Designing a minibinder against an olive disease resistance protein

The target was a disease resistance N-terminal domain-containing protein from olive, Olea europaea subsp. europaea, and the sequence used may represent just one domain of it.

Target sequence: MGIENIYLGHFFTILLEKLSSSELLEFLRRLGIEALQEELRTTMLMIKAVLTDVENKQRGKLVSKWLRDLQSSAYKLDELVDRVIKNPSPKKNEAAPTASKLRNISSRLEVLSKEISKLDLVENVTMAPYRTGEMFQMASFME

The site was largely helical. One stretch ran from the target's A35 to V54, with nonpolar M46 and V50 lying between acidic E38 and E39 at one end and D53 at the other. A second ran from E110 to V125 and mixed polar residues with nonpolar ones such as I116 and L121. The binder had 67 residues and met this surface with two helices.

Starting design: GILQKYLAAIQLAIAEWEEKAKSDDPKKKADAERMVRKGKGMARETKRNIRKQERRDRLTGRHHHHQ

The predicted pose of the binder on its target:
């Protein structure tokens, strides 16, 4: 796929536009959960604000996992939002599961947002003369 | 760094929510006020993490630890 590596920030921009669609807002409004749209939008904006900087970090295990989980959540959100835009007035038996999945994704994104602090703290705990387990660009002087 | 950019994004979100909390619609006002409280909690946690990083930086190169 390759989307997460090169276009994840761009994908977030597209997805944020979809989150502002009248179809999604109407769907959420009818279910009494319009606040969920604002929660999703705000969490994505917070993540987007640091996304380029995180992508520019050395791709250790923690950063790579975070980016994969973020991409997975973003793809699932995109799929659900597209489903709502295509059929904004679904029958009750389909609307409730879709709303539940949107809440689950919002929760996942909030967890990823809180993990941003862990990504920065790991980098700032560097001990340049001591590196174990680091693969990329490790100083040969230590090995 | 990243934590400072993240904190700035949280603070922008709080400001937007505080503006929405001025709504005449009681439900929109209540929803916005909940988001303000949530955002302020996130900001406090992020500020604590920034202080932890600054303390760590001081401990690795601080004048008081030259002793």
């Amino acid at each position: 796929m390759g989307i997460e590596n090169i276009y994840l920030g761009h994908f977030f921009t597209i997805l944020l536009e979809k989150l502002s669609s009248s179809e999604l807002l109407e769907f959420l409004r009818r279910l009494g959960i319009e606040a969920l749209q604002e929660e999703l939008r705000t969490t994505m904006l917070m993540i987007k604000a640091v996304l380029t900087d995180v992508e520019n970090k050395q791709r250790g295990k923690l950063v790579s996992k975070w980016l994969r989980d973020l991409q997975s959540s973003a793809y699932k959100l995109d799929e659900l939002v597209d489903r709502v835009i295509k059929n904004p007035s679904p029958k009750k038996n389909e609307a409730a599961p879709t709303a539940s999945k949107l809440r689950n994704i919002s929760s996942r994104l909030e967890v990823l947002s809180k993990e941003i602090s862990k990504l920065d703290l790991v980098e700032n705990v560097t001990m340049a003369p001591y590196r174990t387990g680091e693969m990329f660009q490790m100083a040969s002087f230590m090995e | 760094g990243i934590l400072q950019k993240y904190l700035a994004a949280i603070q922008l979100a709080i400001a937007e929510w505080e503006e929405k909390a001025k709504s005449d619609d009681p439900k929109k006002k209540a929803d916005a006020e909940r988001m303000v409280r949530k955002g302020k909690g996130m900001a406090r946690e992020t500020k604590r993490n920034i202080r932890k990083q600054e303390r760590r930086d001081r401990l690795t190169g601080r004048h008081h630890h030259h002793q």

All structures and binding outcomes here were computed, and none was measured in an experiment. Each candidate was made from the best design so far, called the template, and compared with it.

The first candidate carried K5→G, in the binder's first helix, and its predicted binding was much weaker. K5 had rested against the target's D53 and formed a salt bridge with it. With glycine, the model found no reliable bound arrangement. Glycine has no side chain to pair with an acid and also tends to destabilize helices, so either effect may have contributed.

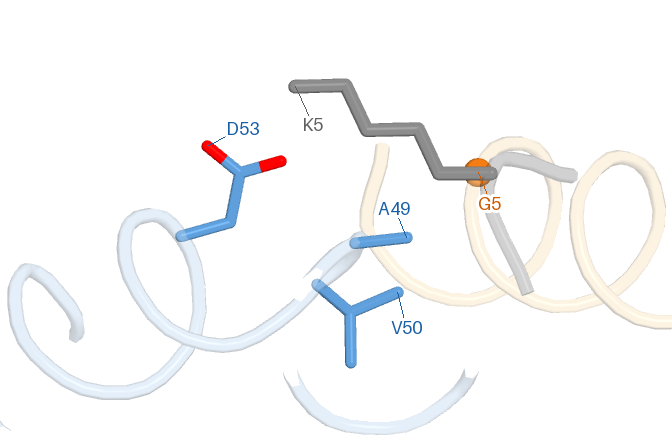
Close-up of K5→G with target residues A49, V50 and D53, showing the old side chain in gray, the new one in orange and the target's residues in blue. The close-ups each come from a single predicted structure, whose polar contacts are dashed; the discussion ignores those that don't recur across predictions.

Y6→F + A13→V, both in the first helix, brought a large predicted gain. Y6 had lain against the target's M46, S113 and I116 and hydrogen bonded to S113, including its backbone. Phenylalanine kept those neighbors without the hydrogen bonds. A13 had only grazed the target's T42 and M46, whereas valine sat firmly on both. Elsewhere, the binder's I2 lost contact with the target's D120. Better nonpolar packing was a plausible explanation, though the credit could not be divided between the replacements. This candidate became the template.

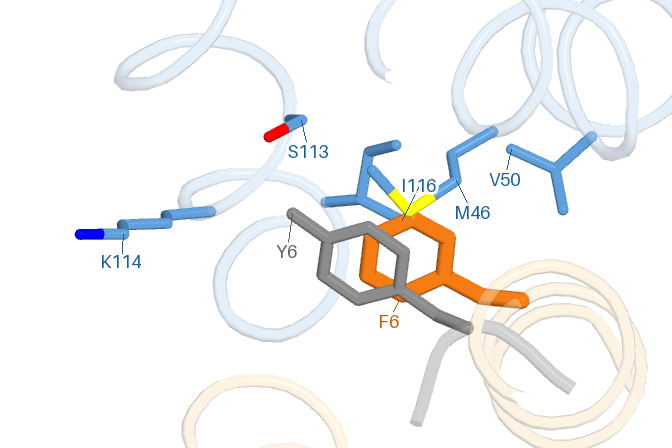
Close-up of Y6→F with target residues M46, V50, S113, K114 and I116.

F6→W + M35→N underperformed in silico. Tryptophan kept the neighbors of F6 and also reached the target's I47 and V50, but the binder shifted and its I2 came away from V50. In the second helix, M35 had leaned on the target's E39, while asparagine merely brushed E38. The larger ring may have displaced the binder, or the shorter side chain at 35 may have cost useful contact.

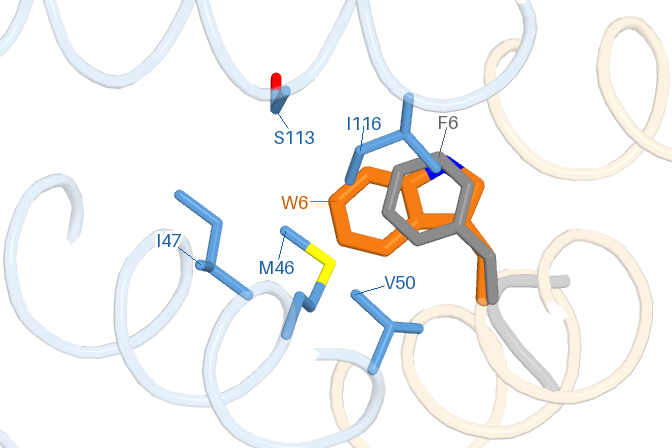
Close-up of F6→W with target residues M46, I47, V50, S113 and I116.

With V13→K alone, the binder was far less likely to bind, by the model. Valine had covered the target's T42 and M46, but lysine touched only T42. The binder's E16 also lost its salt bridge to the target's R41, although I2 regained D120 and K20 no longer sat near the like charge of R41. In this template, giving up nonpolar contact with M46 may have been part of the cost.

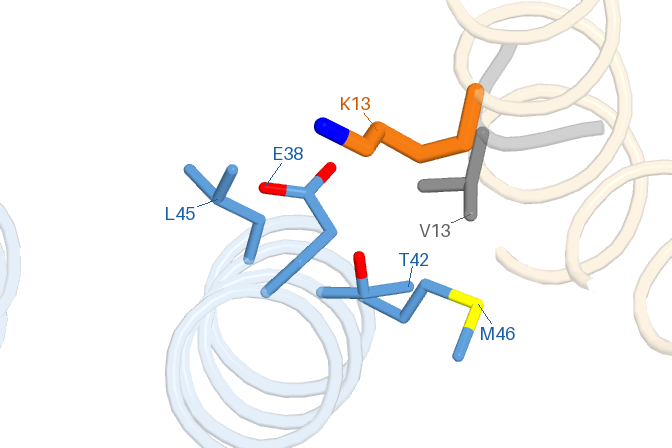
Close-up of V13→K with target residues E38, T42, L45 and M46.

F6→Y + V13→M produced a large predicted loss. Tyrosine restored the hydrogen bonds to the target's S113 and stayed against M46 and I116, while methionine touched T42 and M46 as valine had. The binder shifted, and its I2 returned to the target's D120. These contacts did not explain the loss, but they showed that extra hydrogen bonds were no guarantee of a better prediction.

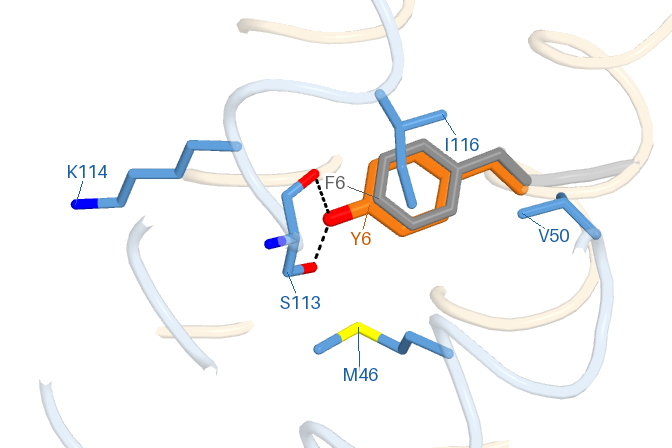
Close-up of F6→Y with target residues M46, V50, S113, K114 and I116.

K5→Y + M35→I was predicted to impair binding severely. The template's K5 had paired with the target's D53, and its M35 had lain along E39. The candidate could not be placed on the target with confidence, so its contacts were uncertain. As with glycine, removing the positive charge opposite D53 was a likely contributor, although isoleucine at 35 could have shared the blame.

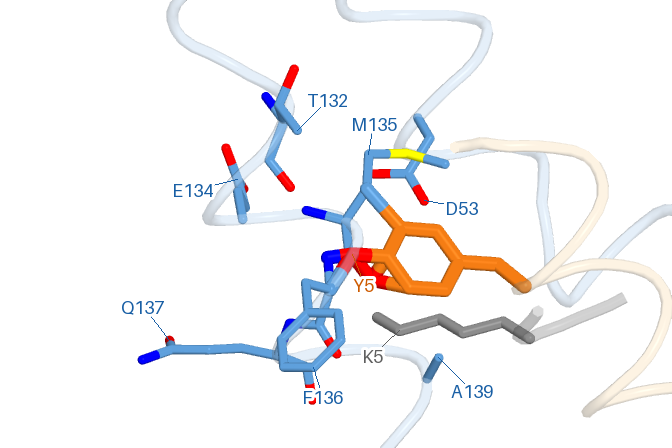
Close-up of K5→Y with target residues D53, T132, E134, M135, F136, Q137 and A139.

Predicted binding was much weaker after F6→V. The phenylalanine ring had spanned the target's M46, S113 and I116, and with valine no dependable complex emerged. Valine is nonpolar but short and branched, so it probably could not fill the space between the two target stretches.

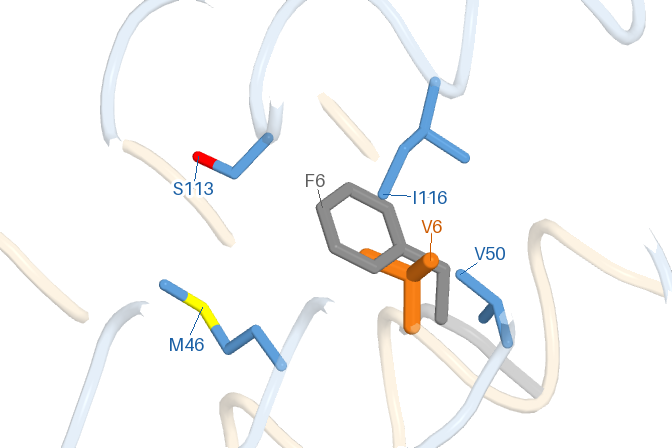
Close-up of F6→V with target residues M46, V50, S113 and I116.

L3→I, near the start of the first helix, left predicted binding about the same. Isoleucine lay against the target's S117 and D120 just as leucine had, and the residue gained a backbone hydrogen bond to D120. The two side chains share size and nonpolar character, which presumably made them interchangeable here. The template kept L3.

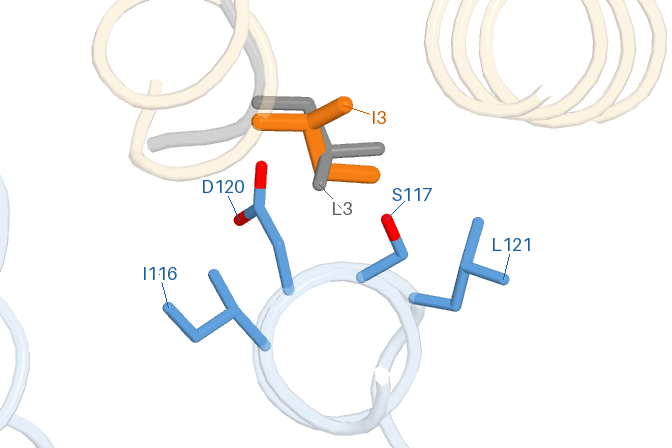
Close-up of L3→I with target residues I116, S117, D120 and L121.

F6→D underperformed in silico by a wide margin. Where the ring had met the target's M46, S113 and I116, there was now a short, charged side chain, and the model settled on no trustworthy placement. Aspartate would be expected to cover little of this surface and to pay heavily for shedding water beside nonpolar residues.

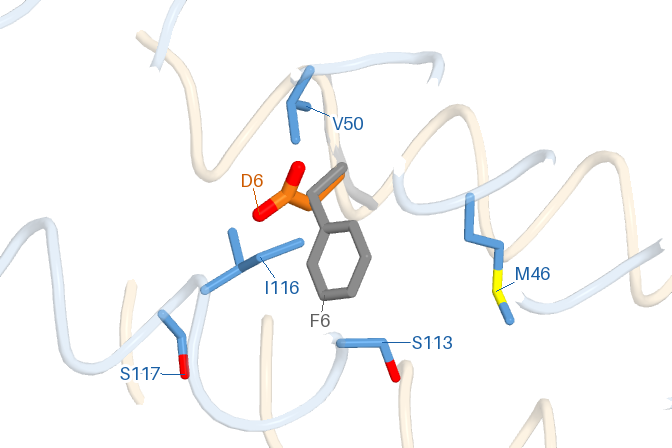
Close-up of F6→D, with the variant laid onto the earlier design's pose, and target residues M46, V50, S113, I116 and S117.

K27→L + M35→R, both in the second helix, gave no clear predicted gain or loss. K27 had only skimmed the target's G32, and leucine made no lasting contact. Arginine at 35 traded methionine's contact with E39 for one with E38, plus a hydrogen bond to the backbone of the target's A35. As the binder shifted, its W17 gained a hydrogen bond to E38 and its N49 lost one to S117. These exchanges may have canceled out, and neither replacement was kept.

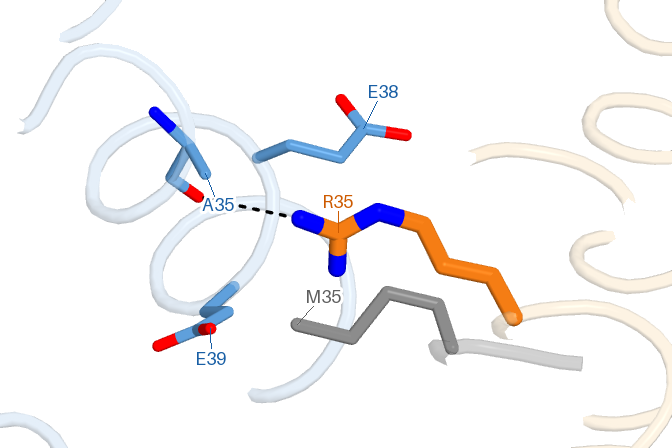
Close-up of M35→R with target residues A35, E38 and E39.

F6→K made the design much less likely to bind, by the model. Lysine reached the target's I116 and hydrogen bonded to the backbone of S113, but it gave up the ring's contact with M46. The binder moved, and its N49 lost the hydrogen bond to the target's S117. A thin, charged chain apparently could not substitute for a broad nonpolar face.

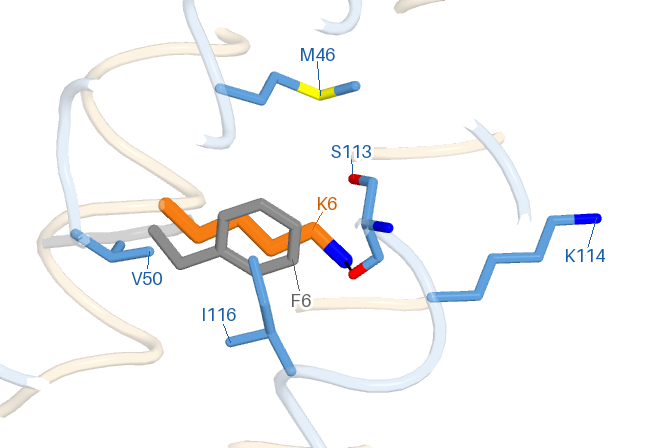
Close-up of F6→K with target residues M46, V50, S113, K114 and I116.

A large predicted loss followed F6→M + M35→Y. The template had held F6 against the target's M46, S113 and I116, and M35 against E39, whereas the candidate had no convincing bound structure. Methionine is nonpolar but lacks a flat, rigid ring, which may have mattered at position 6. The tyrosine at 35 was not tested separately, so the cause remained open.

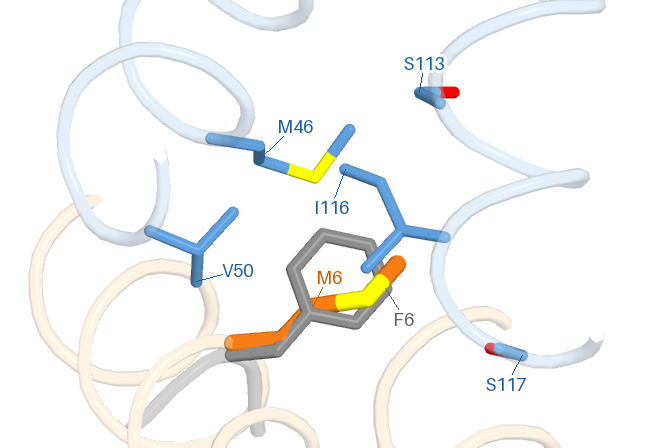
Close-up of F6→M with target residues M46, V50, S113, I116 and S117.

L3→D + K52→E was predicted to impair binding greatly. Aspartate stayed against the target's S117 and hydrogen bonded to it, and its backbone bonded to D120. However, it put a negative charge beside D120, where leucine had been neutral. In the second helix, K52 had made slight contact with the target's L121, and glutamate made none that persisted. Repulsion from D120 was the most visible suspect, though both replacements made the binder more negative near an acidic surface.

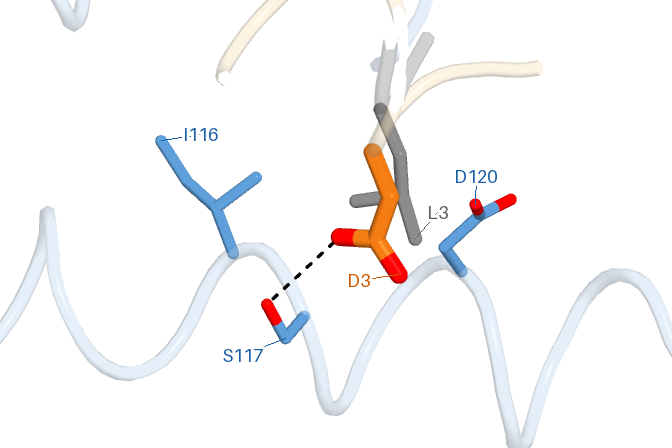
Close-up of L3→D with target residues I116, S117 and D120.

For K5→N + M35→H, predicted binding was weaker. Asparagine offered the target's D53 a hydrogen bond in place of lysine's salt bridge and close packing. Histidine stayed against E39 as methionine had, and the binder's K20 gained packing against E38. Together with the glycine and tyrosine results, this suggested that D53 was best served by a positive partner, although histidine's share was unknown.

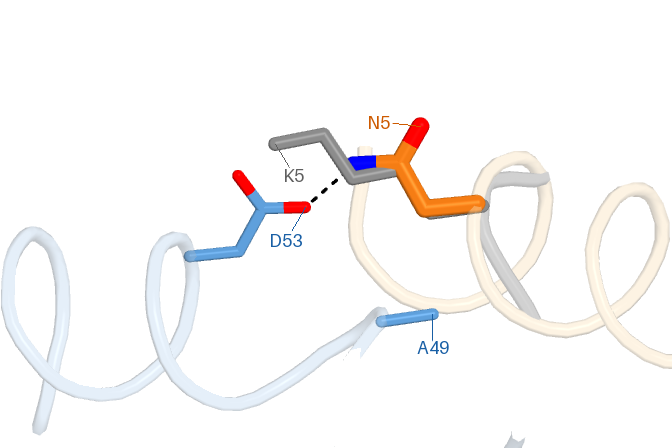
Close-up of K5→N, with the old binder laid onto the new pose, and target residues A49 and D53.

G39→L, in the second helix, was predicted to improve binding. Glycine had made no consistent contact with the target, while leucine reached T42 and M46, the same pair that the binder's V13 touched from the first helix. Leucine probably filled a gap over this patch, and it also suits a helix better than glycine does. This candidate became the template.

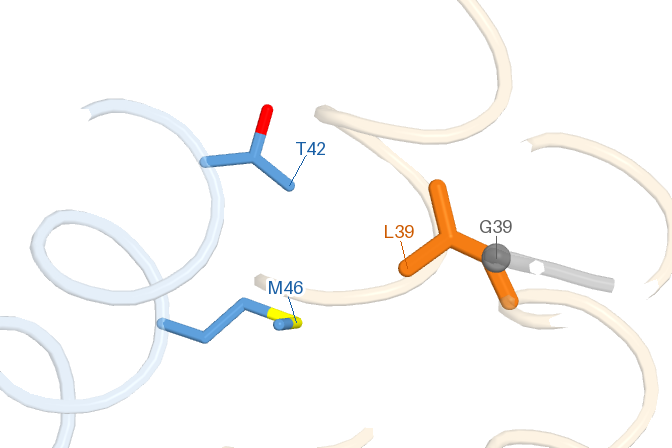
Close-up of G39→L with target residues T42 and M46.

V13→K + M42→L outperformed that template in silico. Lysine kept valine's contacts with the target's T42 and M46 and added L45. In the second helix, the binder's M42 had touched M46 and K114, while leucine touched only K114. The binder's W17 gained contact with the target's E39, and D31 with A35, but E16 lost its salt bridge to R41.

V13→K alone had caused a large predicted loss earlier, when lysine missed M46. With L39 and L42 now present, its hydrocarbon stem may have been better placed to lie along the nonpolar patch. Neither replacement was isolated in this background, and both were carried into the new template.

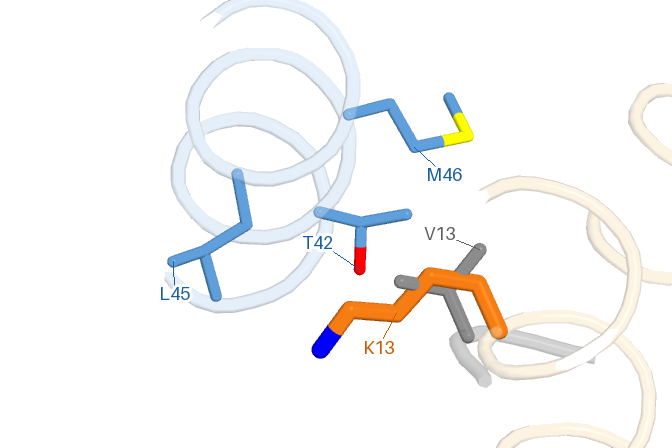
Close-up of V13→K with target residues T42, L45 and M46.

Predicted binding was essentially unchanged by K20→M, in the first helix. Methionine rested on the target's E38 where lysine had formed a salt bridge. The binder's K13 took up a salt bridge with E38, perhaps compensating, while E16 came close to that same acid and K52 lost contact with the target's L121. The template kept K20.

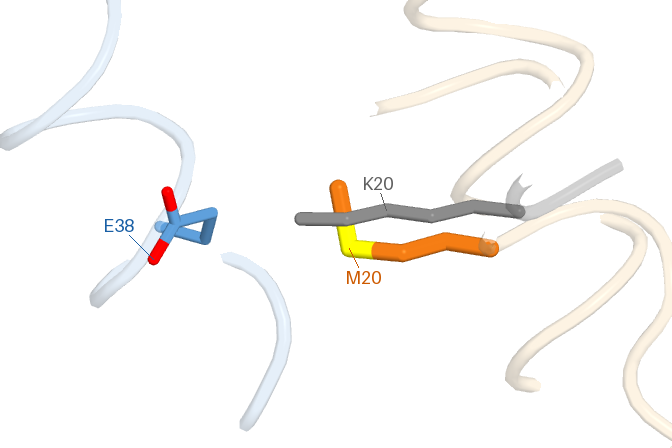
Close-up of K20→M with target residue E38.

W17→N + R56→W resulted in a predicted loss. In the first helix, W17 had covered the target's E38 and E39 and hydrogen bonded to T42, whereas asparagine held no stable contact. In the second, R56 had touched the target's L121 and V125, and tryptophan kept V125 while exchanging L121 for F141. Losing the broad ring at 17 was a likely cause, though the change at 56 could also have contributed.

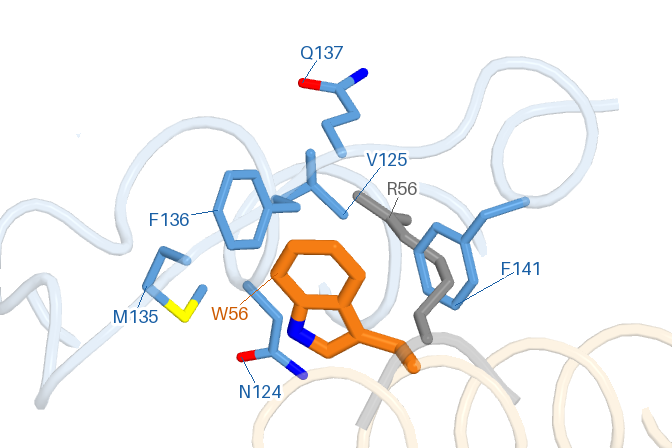
Close-up of R56→W, with the old binder laid onto the new pose, and target residues N124, V125, M135, F136, Q137 and F141.

The best design overall was the template made by V13→K + M42→L. It differed from the start by Y6→F + A13→K + G39→L + M42→L. Its predicted binding was much stronger than the starting design's, and its interface was modelled with confidence.

Final design: GILQKFLAAIQLKIAEWEEKAKSDDPKKKADAERMVRKLKGLARETKRNIRKQERRDRLTGRHHHHQ

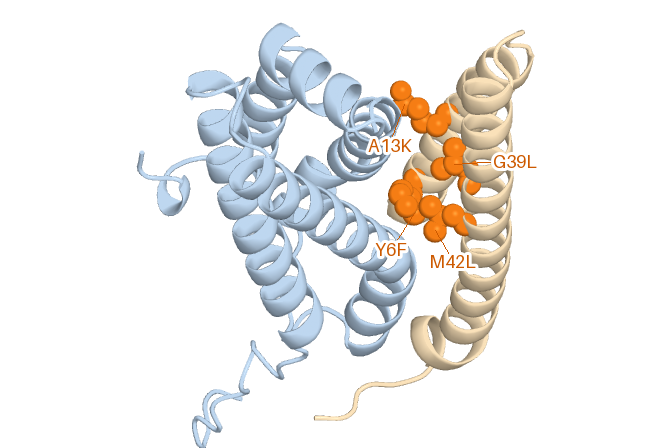
The whole final complex, with the target in pale blue, the binder in pale orange and the side chains that differ from the start as orange spheres.

The predictions favored a binder that covered the target's M46 and its neighbors with nonpolar surface. Position 6 was best served by phenylalanine, lying against the target's M46, V50, S113 and I116, and leucine at 39 added cover over T42 and M46. Position 13 met the same patch with valine or, alongside L39 and L42, with lysine. Around this center, the predictions favored lysine at 5 opposite the target's D53, leucine or isoleucine at 3 beside D120, and probably tryptophan at 17 over E38, E39 and T42. Position 20 accepted lysine or methionine, and no candidate that replaced M35 came out ahead. The changes to avoid, by the model, were small or charged side chains at 6, loss of the positive charge at 5 and, probably, an acid at 3.